# Reshaping a minibinder against an M15B peptidase domain

An arginine sits on a loop of our target, a Peptidase M15B domain-containing protein, between a short strand and a helix. Together with nearby loops, these form the site for a 65-residue, three-helix minibinder.

Target sequence: MSAMLLTACQESKTPGEIKGTTQSDKKETLQVKEKQEATTHHKEIKDGITYIDGILIVNKDIGLPKTYHPDVSQVANQHLNELIAAGHEEGLNFVLRSAFRSYETQTSLYNQYVTRDGQKKADTYSARPGHSEHQTGLAFDLGNIEGTDDFMESFEDTKEGEWLKSHAHEYGFIIRYPKGKTDITGYQYEPWHLRYLGKPTAEKVYESGLTLEEYLGLK

Starting binder: MLTEEEIEVLKDYFFLLEIVKILMKDPSNRERGKKLEKKLINAFESGDMKKLKKKVKKIERMFRR

The predicted pose of the binder on its target:
């Protein structure tokens, strides 16, 4: 398999070629279009899946089709293994806790939680069917070998969690639900939940300090 | 006699076994699900309700999203 799959996950090209008939008209038109293009995002819905600037997004407001069943992305998994190996070289002990989850499995999980806790409470911690990043095969939950802080905000205070926060982007991942951004993402801080974007995009999102929603102009 | 707390831990245990069974329906989760199921049953069979409670809470968090 070709490593060029990173380009299939996102496009880094900018629409910079603009043509005109006269030099003064070209120059003025080019500047206006370039400025407008730099402040706008390109949304495409393909087979019921939403892409913004070539980036697949799912959240509480944007869902996936029932039939979308990609399984674990092999490219994302390869980069996750590189991340884990790099951590091991520094004495970190990552353990994969969760990855792909189908629409059907999410439906069953969500319904069980609704039955136990009611819908309002279940919505605070579980995604509705079609609204889980795990259905994309691009989301991964990491813990460590100790496991005492798995799926808790306190995971950020472990050596594994501290390293992830500062290095995940180097392997093409972001911390999808950052601290202090619940009003934007709809989820509490999840220092364990990584979303694969590919290295160039993950670095840009990381450097921006924004949530994915903000980076893509949705919030 | 089981306390109210112990009864709630057992309810959570059986709920979580069902959740793990649901998880195993996805092939990519089947082996991890088998390991989790074994850990839950081992904690239950130990007779240590504090150990069981801790194990149930830990594993349940893995499936909330």
């Amino acid at each position: 398999m070709s490593a060029m799959l990173l380009t299939a996950c996102q496009e880094s090209k900018t629409p910079g070629e603009i043509k005109g008939t006269t030099q003064s008209d070209k120059k003025e038109t080019l500047q206006v279009k370039e400025k407008q293009e730099a402040t706008t995002h390109h949304k495409e819905i393909k087979d019921g899946i939403t892409y913004i600037d070539g980036i697949l997004i799912v959240n509480k407001d944007i869902g996936l089709p029932k039939t979308y069943h990609p399984d674990v992305s092999q490219v994302a998994n390869q980069h996750l293994n590189e991340l884990i190996a790099a951590g091991h070289e520094e004495g970190l002990n990552f353990v994969l806790r969760s990855a792909f989850r189908s629409y059907e499995t999410q439906t069953s999980l969500y319904n069980q939680y609704v039955t136990r806790d009611g819908q309002k409470k279940a919505d605070t911690y579980s995604a509705r069917p079609g609204h889980s990043e795990h259905q994309t095969g691009l989301a991964f939950d990491l813990g460590n070998i100790e496991g005492t802080d798995d799926f808790m905000e306190s995971f950020e205070d472990t050596k594994e969690g501290e390293w992830l926060k500062s290095h995940a982007h180097e392997y093409g991942f972001i911390i999808r639900y950052p601290k202090g951004k619940t009003d934007i993402t709809g989820y509490q801080y999840e220092p364990w939940h990584l979303r694969y974007l590919g290295k160039p995009t993950a670095e840009k999102v990381y450097e921006s300090g924004l949530t994915l929603e903000e980076y893509l102009g949705l919030k | 006699m089981l306390t109210e707390e112990e009864i709630e831990v057992l309810k959570d245990y059986f709920f979580l076994l069902e959740i793990v069974k649901i998880l195993m329906k996805d092939p990519s989760n089947r082996e991890r699900g088998k390991k989790l199921e074994k850990k839950l049953i081992n904690a239950f069979e130990s007779g240590d309700m504090k150990k069981l409670k801790k194990k149930v809470k830990k594993i349940e968090r893995m499936f909330r999203r």

That arginine is the target's Arg101. All structures and binding outcomes here are computed predictions, not measurements. Each variant is made from the best design so far, called the template, and only improvements are carried forward. Replacements are always in the binder.

## Asp26Ala and Lys58Tyr

Loop residue Asp26 hydrogen-bonds to target Ser102 and Thr105, while Lys58, on helix 3, touches target Gly147 near Arg97. Relative to the template, the pair makes a far poorer predicted binder. No reliable pose emerges. Alanine cannot make aspartate's side-chain hydrogen bonds, but either replacement could be responsible.

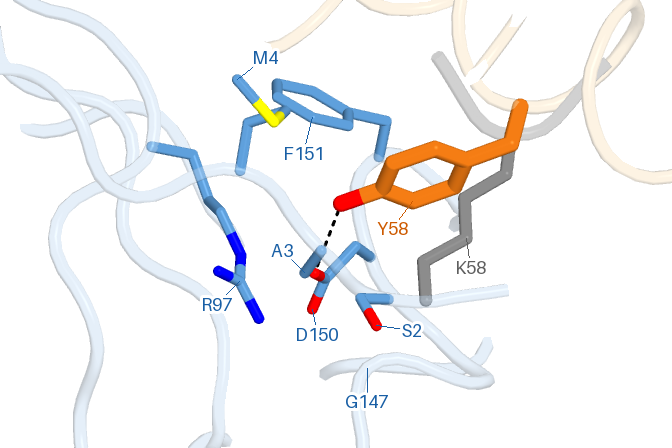
Lys58Tyr, with the old side chain gray, the new one orange, and target residues including Arg97 and Gly147 blue. The close-ups each come from a single predicted structure, whose polar contacts are dashed; some don't hold up in repeat predictions, and the text doesn't count them.

## Ile19Tyr

Ile19, on helix 1, rests against target Leu109 and Gln112. Introducing tyrosine sharply decreases predicted affinity. The binder can no longer be placed with confidence, perhaps because the ring is too large to fit between the helices.

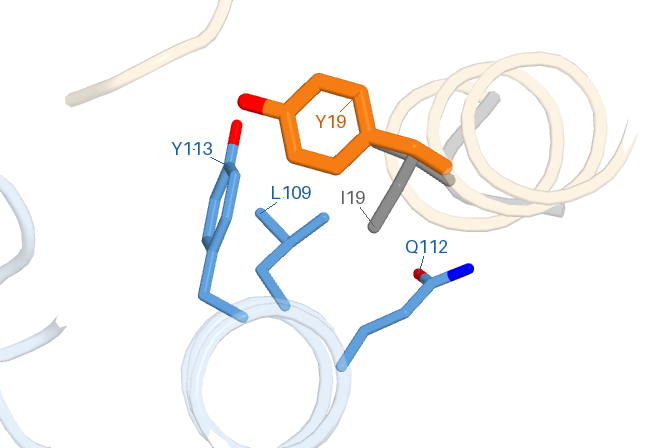
Ile19Tyr beside target Leu109, Gln112 and Tyr113.

## Phe15Glu and Arg65Phe

Phe15, on helix 1, covers target Gln112, Tyr113 and Arg116. The terminal Arg65 contacts target Arg101 and Tyr187 and forms a salt bridge with Glu190. In this model, the replacements appear to leave the binder much worse at binding. The pose is uncertain; burying a carboxylate or losing the salt bridge could each be costly.

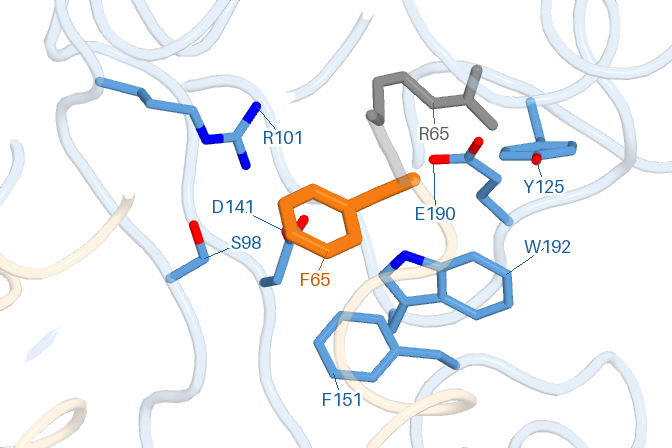
Arg65Phe among target Arg101, Phe151 and Glu190.

## Arg64His and Arg65His

Arg64 contacts target Tyr125 and Ser126, near the similarly charged Arg116, while Arg65 pairs with target Glu190. Introduced together, the histidines are a neutral change for predicted binding. His64 lies against target Tyr113 and Tyr125, and His65 hydrogen-bonds to target Glu190, which may compensate for the salt bridge.

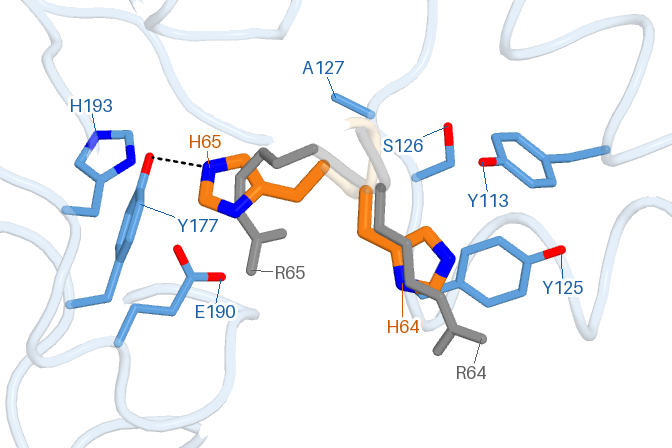
Arg64His and Arg65His with target Tyr113, Tyr125 and Glu190.

## Lys58His and Arg65Lys

Lys58 touches target Gly147, and Arg65 bridges to target Glu190. This variant probably binds about as strongly, according to the prediction. His58 hydrogen-bonds to the target's Gly147 backbone and Lys65 keeps the salt bridge, so both seem adequate substitutes.

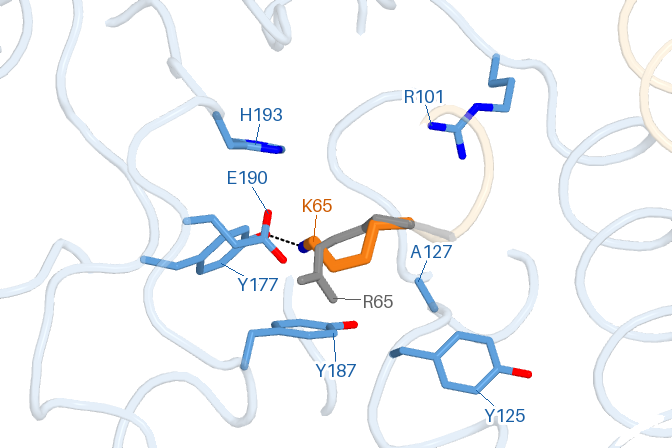
Arg65Lys near target Tyr177, Tyr187 and Glu190.

## Phe15Tyr, Glu60Gln and Arg64Ala

All three original residues lie near target Arg116: Phe15 packs against it, Glu60 on helix 3 pairs with its charge, and Arg64 brings a like charge close. Predicted binding after these replacements is weaker. Tyr15 retains only target Gln112, Gln60 loses the salt bridge, and Ala64 loses a backbone bond to target Ser126. A new bridge from binder Asp12 to target Arg116 apparently cannot compensate.

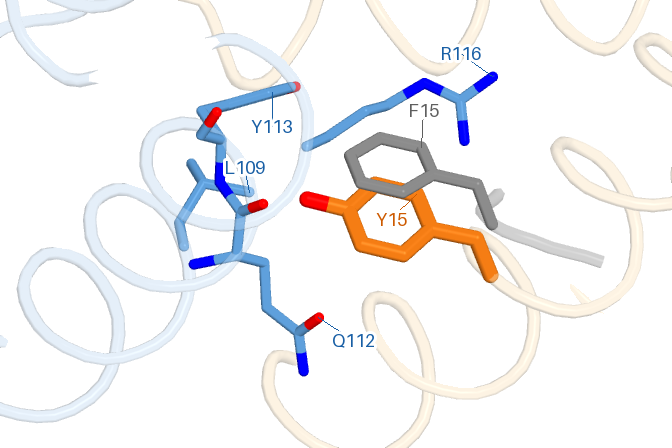
Phe15Tyr facing target Gln112, Tyr113 and Arg116.

## Met62Tyr

Met62, on helix 3, leans on target Arg97 and Phe151. Relative to the template, Met62Tyr makes an equivalent predicted binder. Tyrosine keeps both contacts and hydrogen-bonds to target Asp150, but binder Ile22 leaves target Thr105, possibly offsetting the gain.

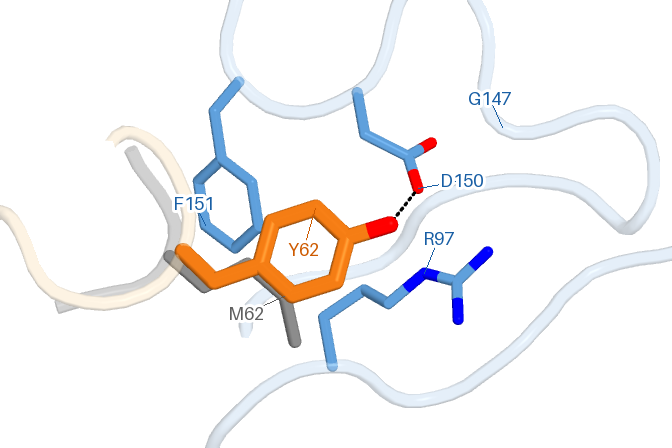
Met62Tyr beside target Arg97, Asp150 and Phe151.

## Glu60Asp

Glu60 touches target Tyr113 and forms a salt bridge with Arg116. Introducing aspartate increases predicted affinity, and this variant becomes the template. Asp60 keeps the bridge without the tyrosine contact, while binder Lys58 gains a hydrogen bond to target Gly147. One methylene shorter, aspartate may hold the charge pair with less flexibility to give up.

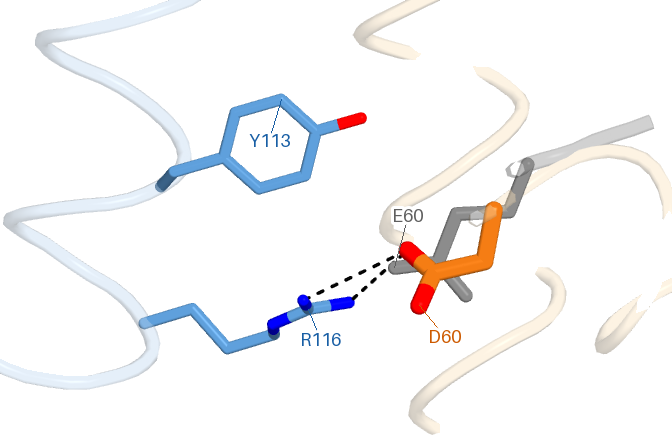
Glu60Asp with target Tyr113 and Arg116.

## Asn29Asp

Asn29, on helix 2, hydrogen-bonds to the backbone of target Phe100. In this model, Asn29Asp appears to leave the binder worse at binding. Asp29 only grazes target Phe100, Arg101 and Thr105, so it probably sacrifices a hydrogen bond without finding a partner for its charge.

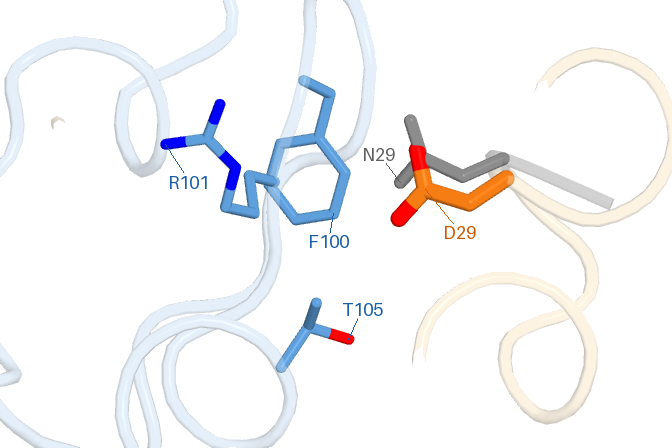
Asn29Asp near target Phe100, Arg101 and Thr105.

## Asn29Asp, Arg61Val and Phe63Ser

Asn29 bonds to target Phe100. On helix 3, Arg61 lies against target Phe151 and Met152, and Phe63 just brushes target Tyr113. Introduced together, these replacements are an improvement for predicted binding, and all three enter the template.

Asp29 now hydrogen-bonds to target Ser98 and forms a salt bridge with Arg101. Val61 retains target Met152, and Ser63 hydrogen-bonds to target Tyr113. Since Asn29Asp alone is unfavorable, context matters: the smaller helix 3 residues may let the binder settle where aspartate finds partners.

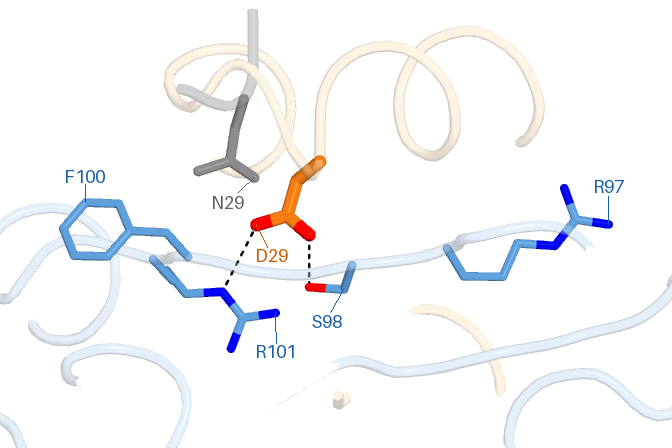
Asn29Asp with target Ser98, Phe100 and Arg101.

## Arg32Ala and Arg65Glu

Arg32, on helix 2, packs against target Arg97 and Phe151 and bonds to the former's backbone. Arg65 still pairs with target Glu190. This variant is predicted to bind far less strongly. Ala32 scarcely reaches the target, and Glu65 pairs with target Arg101 but approaches the negative Asp141. Lost packing and charge repulsion may both contribute.

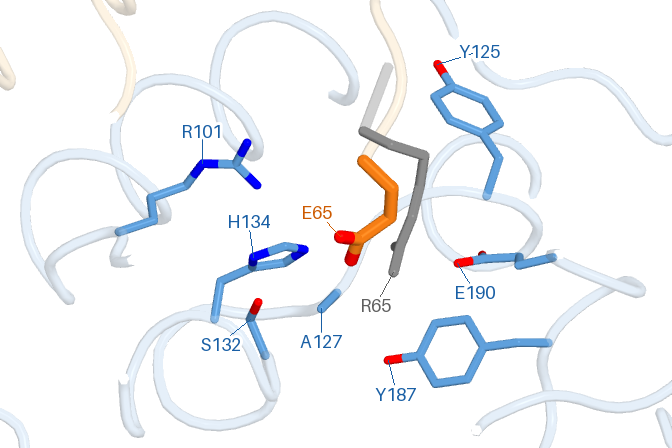
Arg65Glu among target Arg101, Tyr187 and Glu190.

## Leu23Asp, Asp26Gln and Arg65Asn

Leu23, on helix 1, touches target Leu109, Asp26 bonds to target Ser102 and Thr105, and Arg65 bridges to target Glu190. Predicted binding after these replacements is much weaker. The binder shifts: Asp23 pairs with target Arg101, Gln26 has no lasting contact, and Asn65 hydrogen-bonds to target Glu190. The new bonds seemingly cannot replace the old anchors.

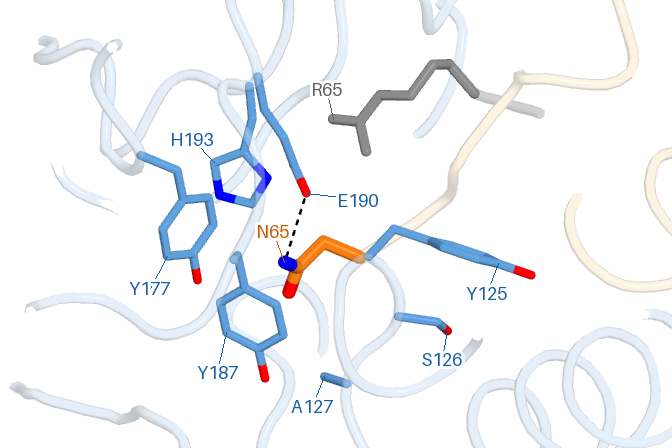
Arg65Asn near target Ala127 and Glu190, with the old binder overlaid on the new pose.

## Ser63Phe and Arg64Leu

Ser63 hydrogen-bonds to target Tyr113, and Arg64 rests on target Tyr113 and Tyr125. Relative to the template, this pair makes a far poorer predicted binder. Phe63 hardly meets target Tyr113, and Leu64 keeps only target Tyr125. Binder Lys58 also loses target Thr148 and Met152, suggesting that helix 3 sits less well.

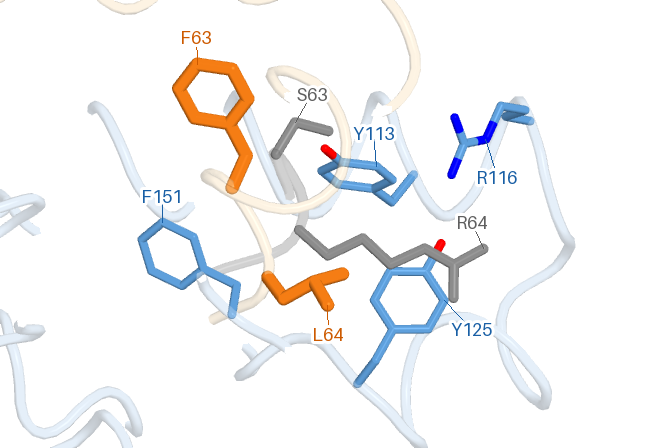
Ser63Phe and Arg64Leu beside target Tyr113 and Tyr125.

## Arg32Tyr and Lys54His

Arg32 contacts target Arg97 and Phe151, close to the positive Arg101. Lys54, on helix 3, has no consistent target contact. Introducing both replacements increases predicted affinity, and both are kept. Tyr32 preserves the packing, removes a like charge and hydrogen-bonds to target Asp150. His54 finds no steady partner, making tyrosine the likelier cause, although no variant separates them.

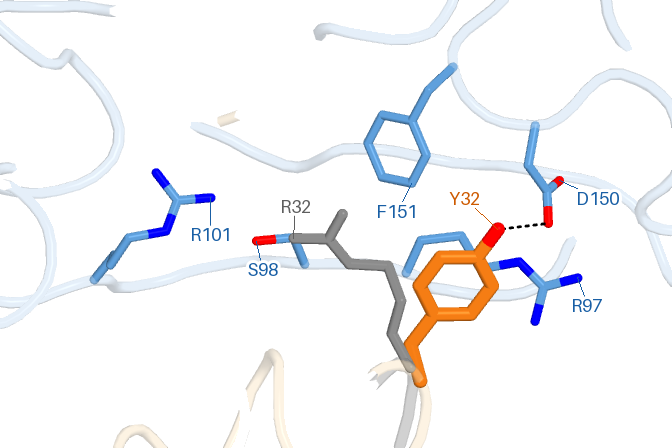
Arg32Tyr among target Arg97, Arg101, Asp150 and Phe151.

## Lys58Ile and Met62Trp

Lys58 now touches target Met152, and Met62 fits against target Thr148, Asp150 and Met152. In this model, the replacements appear to leave the binder worse at binding. Ile58 makes only glancing contacts, while Trp62 meets target Phe151 and, through its backbone, Arg101. Branched or bulky side chains may follow this target loop less closely.

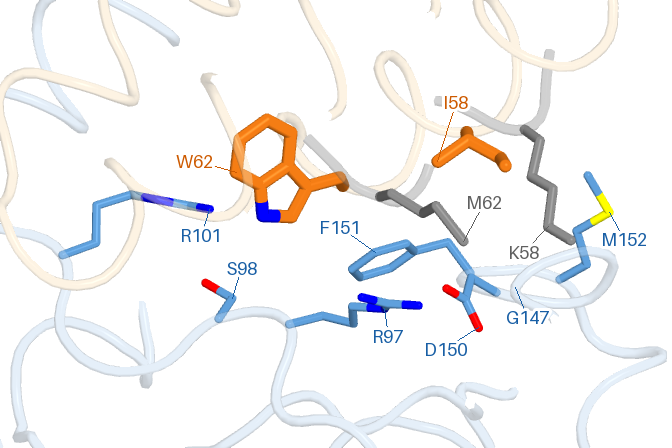
Lys58Ile and Met62Trp near target Phe151 and Met152, with the old binder overlaid on the new pose.

## The resulting design

The best design carries Asn29Asp, Arg32Tyr, Lys54His, Glu60Asp, Arg61Val and Phe63Ser, and is predicted to bind far better than the starting binder.

Final sequence: MLTEEEIEVLKDYFFLLEIVKILMKDPSDREYGKKLEKKLINAFESGDMKKLKHKVKKIDVMSRR

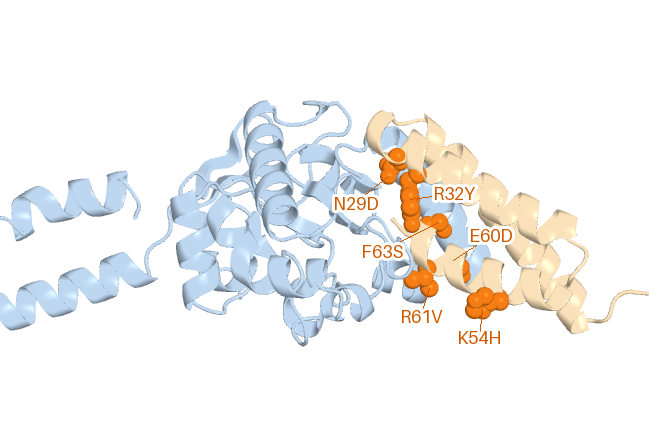
The final complex, with the target pale blue, the binder pale orange and the changed side chains as orange spheres.

## What this target wants

Along the target helix bearing Leu109 and Tyr113, the predictions favor a hydrophobic binder face of Phe15, Ile19, Ile22 and Leu23. Nearby, they favor a short acid at binder position 60 to meet target Arg116, the only gain traced to a single replacement, and a small polar residue at 63.

Around target Arg101, the favored binder offers Asp26 for hydrogen bonds, Asp29 for a salt bridge, and an uncharged Tyr32 reaching target Asp150 and Phe151. Binder Lys58, Val61 and Met62 cover target Met152. At the binder's tail, the arginines can give way to two histidines, or to lysine at 65.

The predictions discourage tyrosine at binder position 19, and Asp29 without its accompanying replacements. They also argue against acids at 15 or 23, losing Asp26, alanine at 32, Ile58 with Trp62, alanine or leucine at 64, and phenylalanine, glutamate or asparagine at 65, though those warnings all come from combined replacements.